# Shaping a nanobody against the toxin RelE

The starting design is a nanobody of 122 residues, and the model cannot place it on its target with any confidence. That target is the addiction module toxin RelE from an Anaerolineae bacterium. Every structure and binding effect described here is computed, and nothing has been measured.

Target sequence: MSYKVVLASSFKKCVKRLKKRYPRVNKDVTEVVHELVIDPTIGAVIPGGEGTRKIRVRNSDAGKGKRGGYRLIYFVSEGREPLIYLLLLYSKADQSDVTQQELSALLAEISGDLEA

Starting nanobody: QVQLQESGGGLVQAGDSLRLSCTTSGSSLSNYAMGWFRQAPGEEREFGASITRGGSTNYADSVKGRFTISRDNAKNTVYLQMNSLKAEDTAVYYCAASLIETIDDYDFFDYWGQGTQVTVSS

The predicted pose of the binder on its target:
Amino acid sequence: MSYKVVLASSFKKCVKRLKKRYPRVNKDVTEVVHELVIDPTIGAVIPGGEGTRKIRVRNSDAGKGKRGGYRLIYFVSEGREPLIYLLLLYSKADQSDVTQQELSALLAEISGDLEA
Amino acid sequence: QVQLQESGGGLVQAGDSLRLSCTTSGSSLSNYAMGWFRQAPGEEREFGASITRGGSTNYADSVKGRFTISRDNAKNTVYLQMNSLKAEDTAVYYCAASLIETIDDYDFFDYWGQGTQVTVSS
Repeated sequence: MSYKVVLASSFKKCVKRLKKRYPRVNKDVTEVVHELVIDPTIGAVIPGGEGTRKIRVRNSDAGKGKRGGYRLIYFVSEGREPLIYLLLLYSKADQSDVTQQELSALLAEISGDLEA
Repeated sequence: QVQLQESGGGLVQAGDSLRLSCTTSGSSLSNYAMGWFRQAPGEEREFGASITRGGSTNYADSVKGRFTISRDNAKNTVYLQMNSLKAEDTAVYYCAASLIETIDDYDFFDYWGQGTQVTVSS
């Protein structure tokens, strides 16, 4: 069974913004996607996140003195068409944690896709 | 892991048509979004066209209306039909594959062919 990996609109905005500072961010994301399609459960379940998961992504543009990686928030939908939605990407240097309200908004965004 | 091989390149006259093929092995084409990128001498590799697993297509403005990407999952082959070719279409054309569905960015494609040369003379 092969998972379809889809970028939510919010994720695309994050990547576009981060790429201005970190030119290799798309490559770093692609590396973790390879791991996720093998085992989508490797990221930690976010408490109160209604099934969303968080995984650390290496920031290949960070130097030795800047050891912050990215956090990638994603959702796995099992069913007729198995999906991995990439919801949010942020640098730990810029943002500490994701709120439940943010997670709910992200899930609401993809609910329309799930109905289609 | 998927392996990609382009074919169909060559020397043509401006205004001609040419069809490129990209065959996959080692994994099913049906698992991937596919793209064609091109690189002219001294330039960076640029996006040309892409097609999702479900068949939705996207094109760079410079080729829209002239190039058509298509896929035949049963034959593990992706095609690029290039019509009304111009001298500025001269480049090495690369087939690329991604596990991510909505892609026009070079860095999201992990698997690449060796490239096939297309030369358009005036």

Residues are numbered sequentially along each chain, rather than by an antibody numbering scheme. Each round mutates the best design so far, called the reference, and compares the result with it. All mutations are in the nanobody, whose three variable loops are CDR1, CDR2 and CDR3.

## 1. Thr102 to Ala

What happens when Thr102, in CDR3, is trimmed to Ala? The nanobody is more likely to bind, by the model, and this variant becomes the reference.

The design now settles into a defined pose, yet Ala102 makes no steady contact with the target. The gain is therefore probably indirect. Threonine branches at its first side-chain carbon, which restricts the backbone, and removing that branch may let the loop take a more suitable shape.

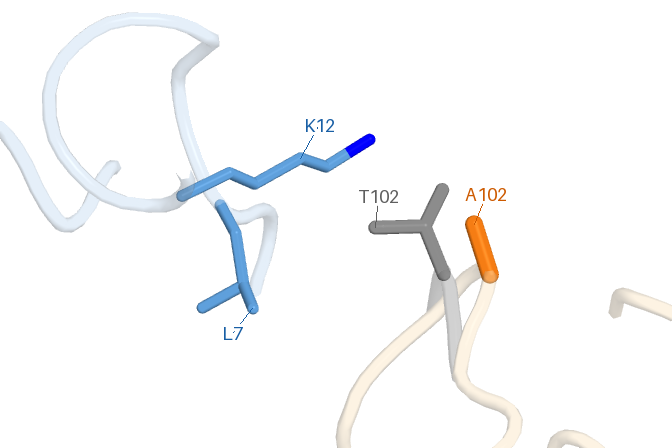
Thr102 to Ala near the target's Leu7 and Lys12, with the old side chain gray, the new one orange and target residues blue, as in all the close-ups. These views use one predicted model apiece and draw its polar contacts as dashes; the text goes by what most predictions agree on, which may be fewer bonds.

## 2. Leu99 to Ser

How does the design fare with Ser in place of Leu99, also in CDR3? It is predicted to bind far worse, so Leu99 stays.

In the reference, the leucine rests against His34 and Val37 on a target helix. With serine, no reliable pose emerges. A short, polar side chain probably cannot cover the histidine ring and the valine's methyl groups as leucine does.

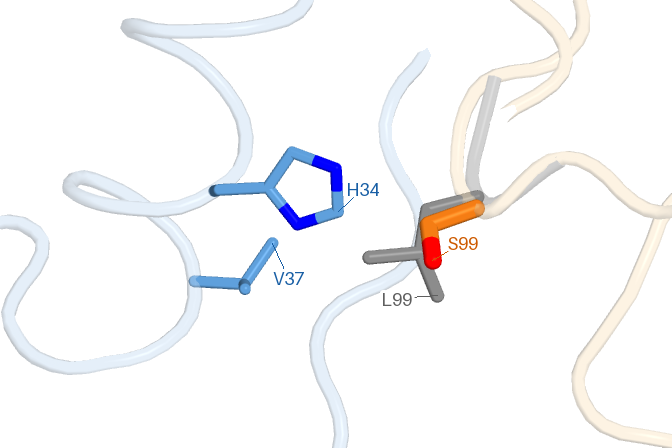
Leu99 to Ser, overlaid on the reference pose, with the target's His34 and Val37.

## 3. Phe108 to Tyr

What does a hydroxyl group do when Phe108 in CDR3 becomes Tyr? The mutation is predicted to be strongly deleterious and is dropped.

Phe108 lies against the target's Leu7, Asn26 and Val29, bridging a strand and a helix, whereas the tyrosine variant cannot be placed confidently. The site is largely nonpolar and may make a hydroxyl costly to accommodate, although that alone hardly explains so large an effect.

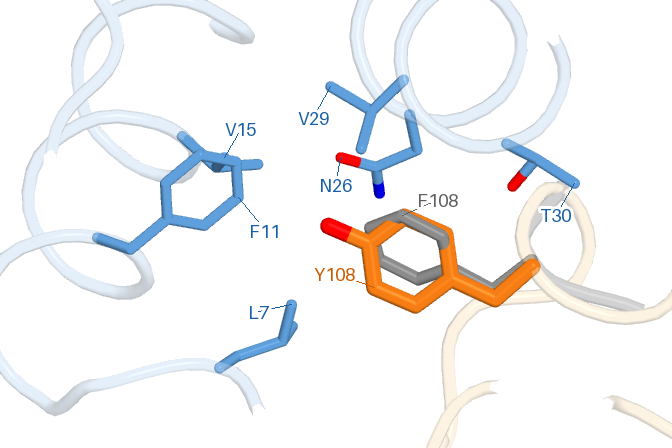
Phe108 to Tyr, overlaid on the reference pose, among the target's Leu7, Asn26 and Val29.

## 4. Asp107 to Glu

Does it matter if Asp107 in CDR3 is lengthened to Glu? The change is expected to reduce affinity, and the reference is unchanged.

Asp107 sits against the target's Asn26, and with glutamate the pose becomes uncertain. Both side chains carry the same charge, so the difference presumably lies in the extra methylene, which moves the acidic group outward and adds flexibility.

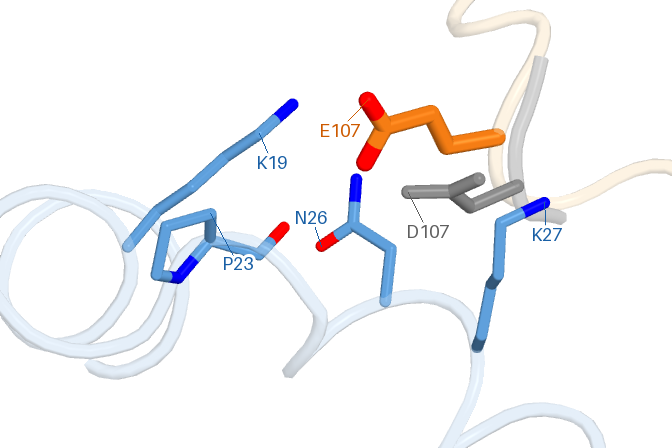
Asp107 to Glu beside the target's Lys19, Pro23, Asn26 and Lys27.

## 5. Ile103 to Val and Phe108 to Tyr

What if Ile103 becomes Val while Phe108 becomes Tyr, both in CDR3? Together they are predicted to stabilize the complex, and both enter the reference.

Ile103 has no steady partner, while Val103 grazes the target's Leu7. Tyr108 keeps the packing against Asn26 and Val29 and adds a hydrogen bond to Asn26, though it no longer packs on Leu7 in this pose.

It is tempting to credit the hydrogen bond, but Tyr108 alone fares badly in round 3. That variant differs from this one only at position 103, so valine makes the difference between them, perhaps by letting the loop sit more comfortably against the target.

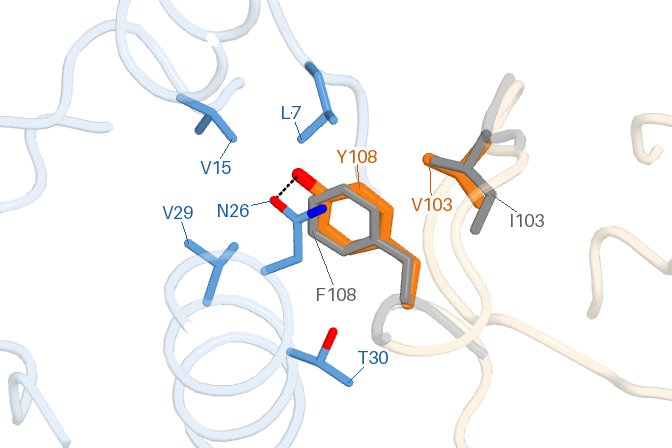
Ile103 to Val and Phe108 to Tyr, with the target's Leu7, Asn26 and Val29.

## 6. Asn31 to Phe

What follows when Asn31, in CDR1, is replaced with Phe? This variant is much less likely to bind, by the model, and is set aside.

Asn31 only brushes Ser2, near the target's N-terminus, yet with phenylalanine the model loses confidence in the whole pose. So faint a contact does not explain the result.

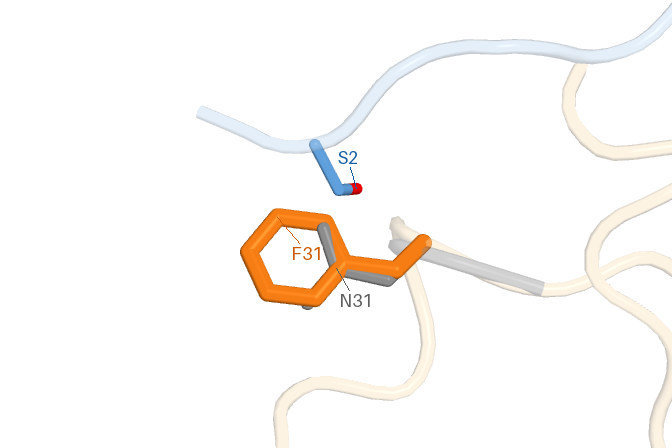
Asn31 to Phe, overlaid on the reference pose, near the target's Ser2.

## 7. Asn31 to Lys

And what if Asn31 becomes Lys? The mutation is predicted to be neutral, so the reference keeps Asn31.

A light touch on the target's Ser2 gives way to an equally light one on Met1. Elsewhere, the nanobody's Glu101 stops packing against the target's Lys4. The new lysine forms no salt bridge, and at this edge of the interface its charge appears to matter little.

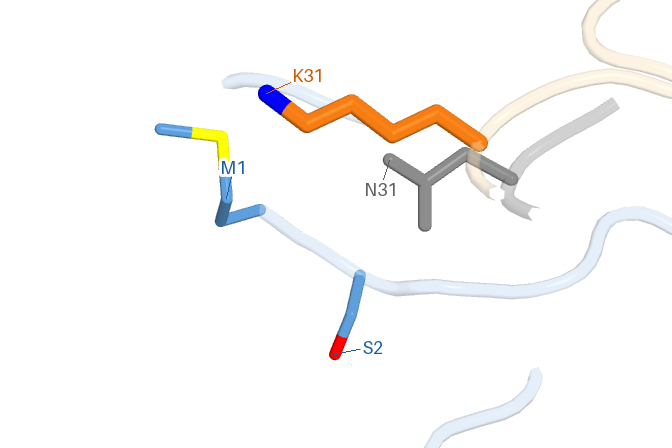
Asn31 to Lys near the target's Met1 and Ser2.

## 8. Leu99 to Arg and Ile100 to Leu

How does CDR3 respond when Leu99 becomes Arg and Ile100 becomes Leu? The pair is predicted to destabilize the complex severely, and neither mutation is kept.

In the reference, Leu99 contacts the target's Val33 and Val37, while Ile100 nestles among Val5, Leu7 and Val33. The double mutant has no dependable pose. Arginine brings a charge to a hydrophobic patch, and leucine branches differently from isoleucine. Either could spoil the fit, and this round cannot separate them.

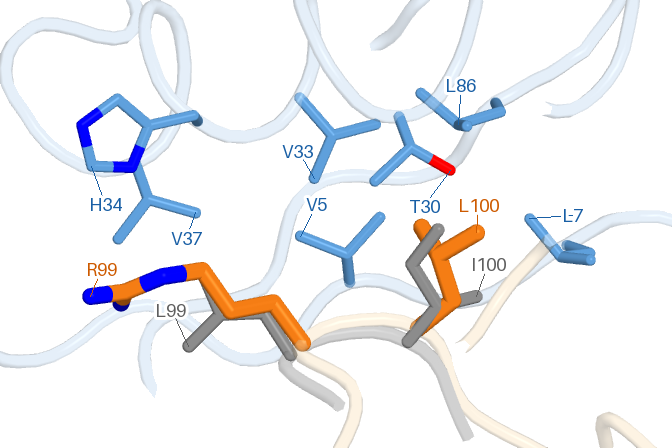
Leu99 to Arg and Ile100 to Leu, with the target's Val5, Leu7, Val33 and Val37.

## 9. Glu101 to Ile

What comes of exchanging Glu101 in CDR3 for the hydrophobic Ile? Affinity is expected to fall sharply, and Glu101 remains.

Glu101 lies against the target's Lys4 and forms a backbone-to-backbone hydrogen bond with Val5, along a strand. With isoleucine, the model finds no convincing placement. Isoleucine could in principle make the same backbone bond, so the side chain seems to matter too, possibly because an acidic group suits the neighboring lysine.

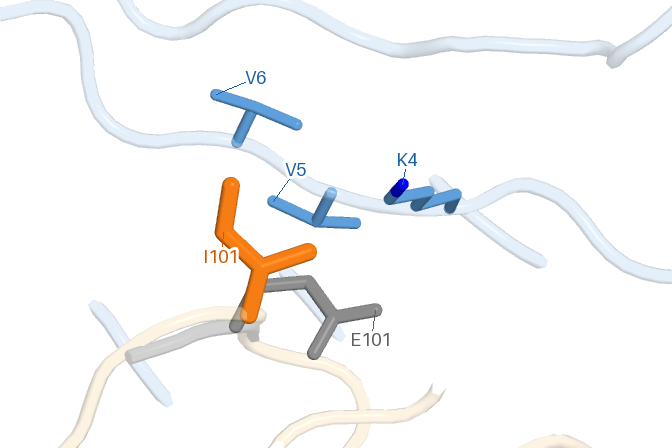
Glu101 to Ile, overlaid on the reference pose, along the target's Lys4, Val5 and Val6.

## 10. Ala102 to Gly

What if position 102 loses its side chain altogether, going from Ala to Gly? The design is predicted to bind better, and Gly102 is carried forward.

Alanine has no lasting contact here, and glycine only skims the target's Lys12, which seems too little to account for the gain. Glycine can adopt backbone angles that other residues find costly, so it may help the loop bend between its contact points.

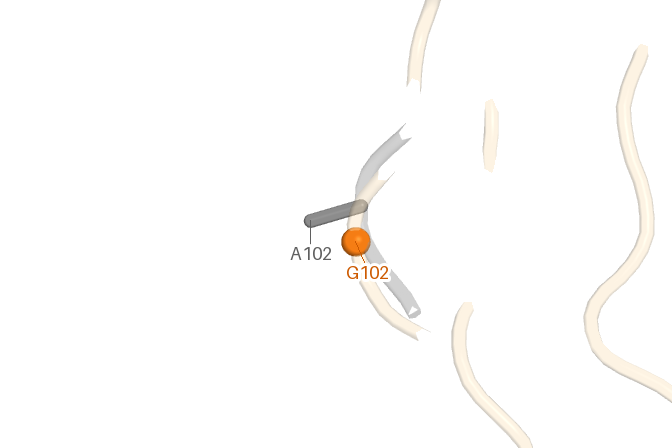
Ala102 to Gly, with no target residue close enough to be drawn.

## 11. Leu99 to Trp

How does a large aromatic ring do when Leu99 becomes Trp? It is predicted to be deleterious, so the reference retains leucine.

Leu99 now packs against the target's Val33 and His34. Tryptophan gives up both and contacts Val37 instead, suggesting that its broad, rigid ring cannot settle into the same space. Taken with the serine result, this points to a medium-sized hydrophobic side chain.

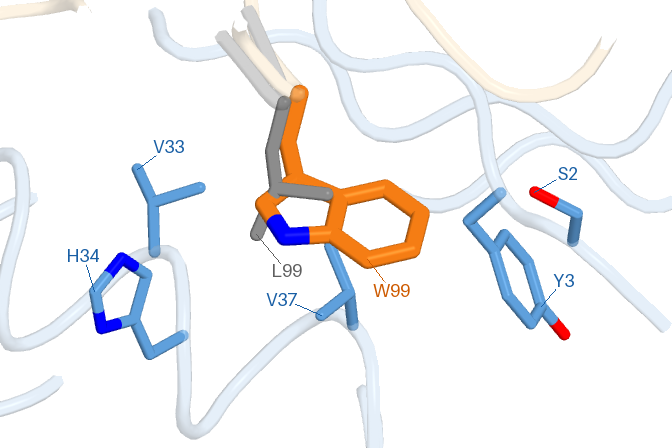
Leu99 to Trp beside the target's Val33, His34 and Val37.

## 12. Asp110 to Gln

What is the effect of turning Asp110, late in CDR3, into the uncharged Gln? Predicted affinity is about the same, and Asp110 stays.

Aspartate packs against the target's His34 and hydrogen bonds to it. Glutamine instead leans on Thr30, one turn back along the helix. The new contact may offset the lost ones, or the hydrogen bond may contribute little, as is common where water competes for polar groups.

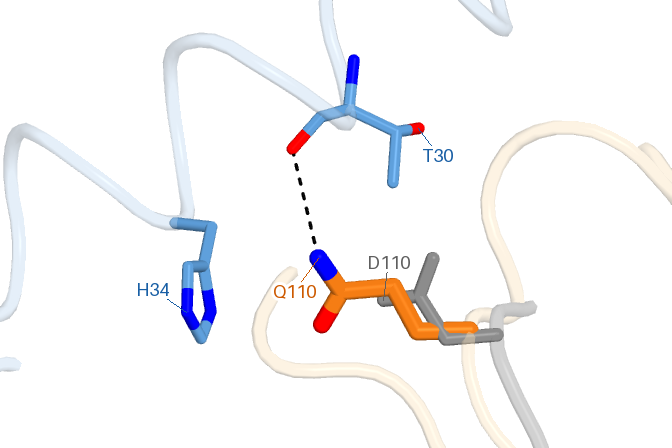
Asp110 to Gln with the target's Thr30 and His34.

## 13. Gly102 to Ile

What happens if Gly102 is built up to Ile? The nanobody is predicted to bind much worse, and glycine is retained.

The faint contact with the target's Lys12 gives way to an uncertain pose. Isoleucine, like the original threonine, branches close to the backbone. All four residues tried here fit the idea that this spot in the loop needs room or backbone freedom.

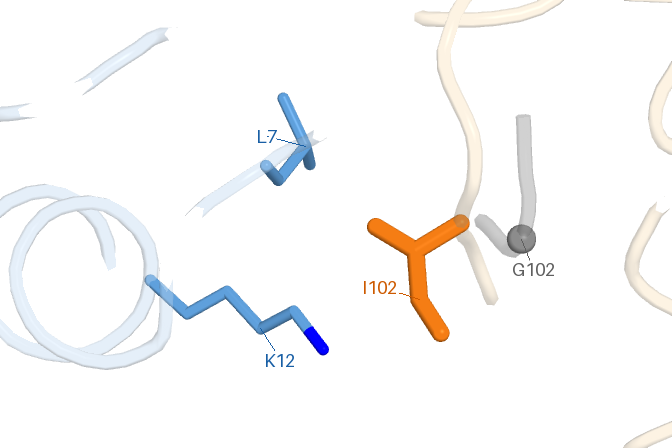
Gly102 to Ile near the target's Leu7 and Lys12.

## 14. Glu101 to Trp

How does the complex take Trp in place of Glu101? The mutation is predicted to destabilize it greatly and is discarded.

Glutamate again contacts the target's Lys4 and pairs its backbone with Val5, while the tryptophan variant has no trustworthy pose. Two differently shaped hydrophobic replacements now give the same result, which suggests that a flexible, acidic side chain suits this strand edge. Whether charge or shape matters more remains open.

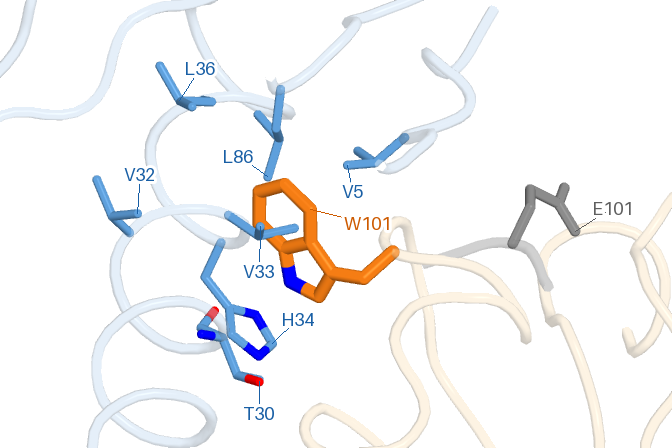
Glu101 to Trp, overlaid on the reference pose, with target residues including Val5, Val33 and His34.

## 15. Tyr108 to Lys

What if Tyr108 is swapped for Lys? By the model, binding becomes far less likely, and the reference stands.

In the current pose, tyrosine packs against the target's Leu7, Asn26 and Val29 and hydrogen bonds to Asn26. With lysine, the model cannot settle on a placement. Lysine can donate hydrogen bonds, but it lacks the ring's flat surface and would probably put a charge among nonpolar side chains.

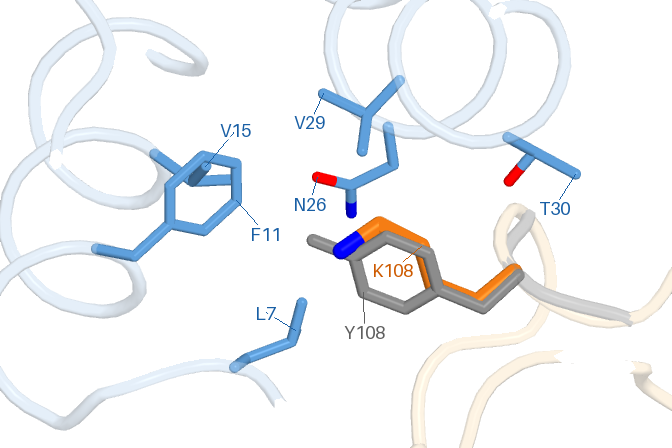
Tyr108 to Lys, overlaid on the reference pose, among the target's Leu7, Asn26 and Val29.

## 16. Tyr108 to Phe

What does returning Tyr108 to Phe do, with Val103 and Gly102 in place? It is expected to enhance affinity, and Phe108 rejoins the reference.

The ring keeps its contacts with the target's Leu7, Asn26 and Val29 and loses only the hydrogen bond. That bond apparently does not repay the cost of drawing a hydroxyl out of water. Both direct comparisons now favor phenylalanine, supporting Val103 as the source of the gain in round 5.

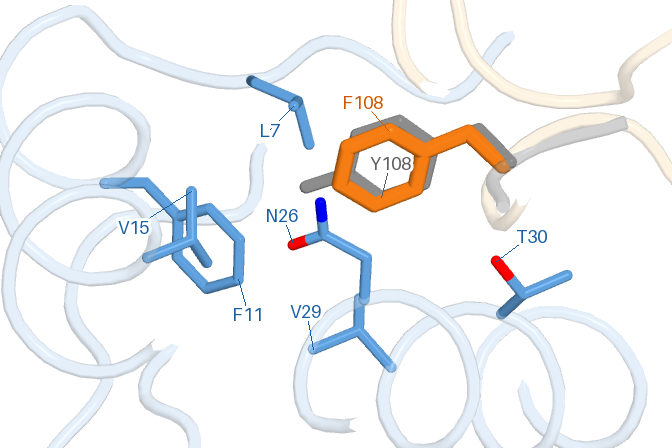
Tyr108 to Phe among the target's Leu7, Asn26 and Val29.

## 17. Asn31 to Phe

How does Asn31 to Phe behave in the present reference? This time it is predicted to be neutral, and it is not adopted.

Asn31 has no consistent contact here, while phenylalanine rests on the target's Ser2 without evident benefit. The same mutation is strongly deleterious in the round 6 prediction, with Ala102 and Tyr108 in the loop. The current CDR3 may hold the pose more securely, making a peripheral change easier to tolerate.

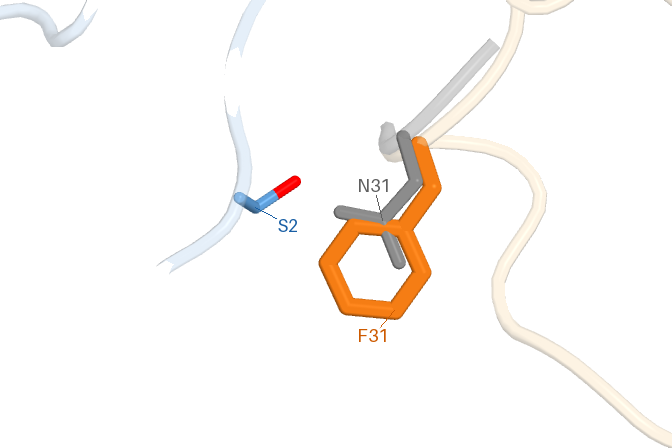
Asn31 to Phe next to the target's Ser2.

## 18. Tyr106 to Lys

What results when Tyr106 in CDR3 becomes Lys? The mutation is predicted to be beneficial, and the variant becomes the reference.

Neither residue touches the target steadily, and elsewhere the nanobody's Glu101 loses a contact with the target's Val6, so the contacts do not explain the gain. Lysine might sit better in solvent, or offset the charge of the acidic residues around it in the loop.

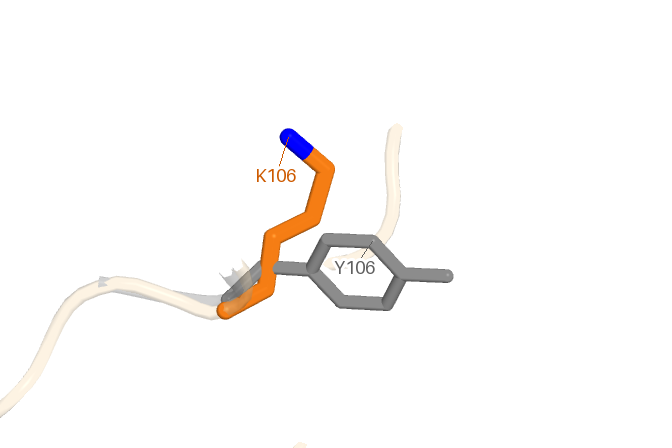
Tyr106 to Lys, with no target residue near enough to be drawn.

## 19. Ile100 to Val

What difference does one carbon make when Ile100 becomes Val? The design is predicted to bind worse, so Ile100 stays.

Both residues contact the target's Val5, Leu7 and Val33. Valine probably fills the space between them less completely, showing how the same partners can hide a looser fit.

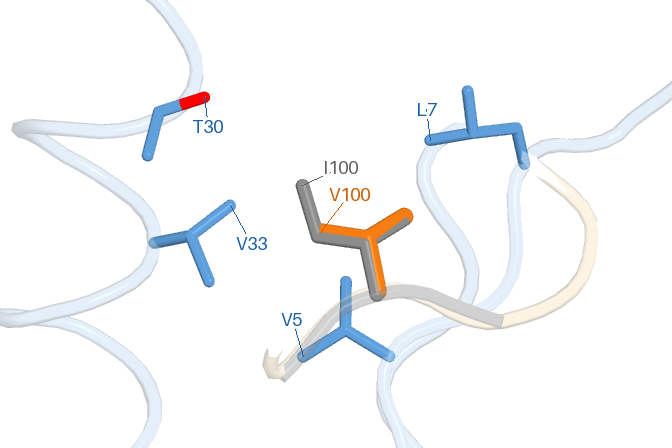
Ile100 to Val among the target's Val5, Leu7, Thr30 and Val33.

## The resulting design

The best design is the reference from round 18, which carries Thr102 to Gly, Ile103 to Val and Tyr106 to Lys. It is predicted to bind far better than the start, and the model is confident of its interface.

Final nanobody: QVQLQESGGGLVQAGDSLRLSCTTSGSSLSNYAMGWFRQAPGEEREFGASITRGGSTNYADSVKGRFTISRDNAKNTVYLQMNSLKAEDTAVYYCAASLIEGVDDKDFFDYWGQGTQVTVSS

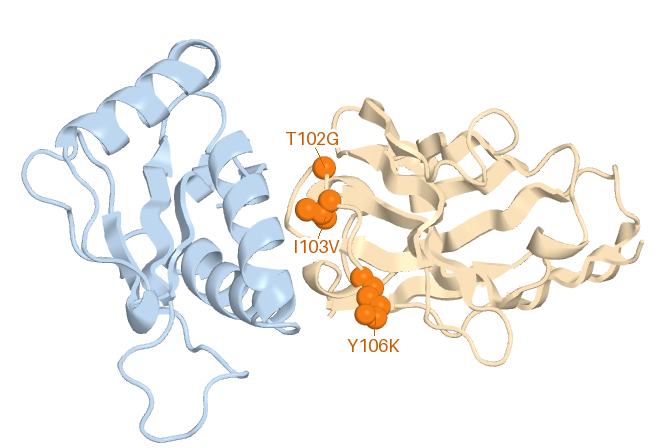
The whole final complex, with the target pale blue, the nanobody pale orange and the side chains that differ from the start as orange spheres.

## What this target wants from a binder

The predictions favor a CDR3 that covers the hydrophobic surface between the target strand bearing Val5 and Leu7 and the helix running from Asn26 to Val37. Ile100 fills the space at Val5, Leu7 and Val33, and Phe108 lays its ring against Leu7, Asn26 and Val29. Leu99 supplies a medium-sized hydrophobic side chain at His34, and Val103 packs on Leu7.

Polar residues border this core. Glu101 pairs its backbone with the target's Val5, and the short, acidic Asp107 lies against Asn26 and Lys27, with a backbone hydrogen bond to Thr30. Asp105 forms a salt bridge with Lys19 and a hydrogen bond to Asn26, and Arg53 in CDR2 packs on Lys4, though neither is tested by mutation. Asp110 bonds to His34, but glutamine serves about as well.

The predictions also favor glycine at nanobody position 102 and lysine at 106, where there is little or no direct contact. They argue against branched side chains at 102, a small polar or very large residue at 99, shortening Ile100, bulky hydrophobic residues at 101, lengthening Asp107, and a hydroxyl or charge at 108. Neither replacement tried at position 31 offers a predicted gain.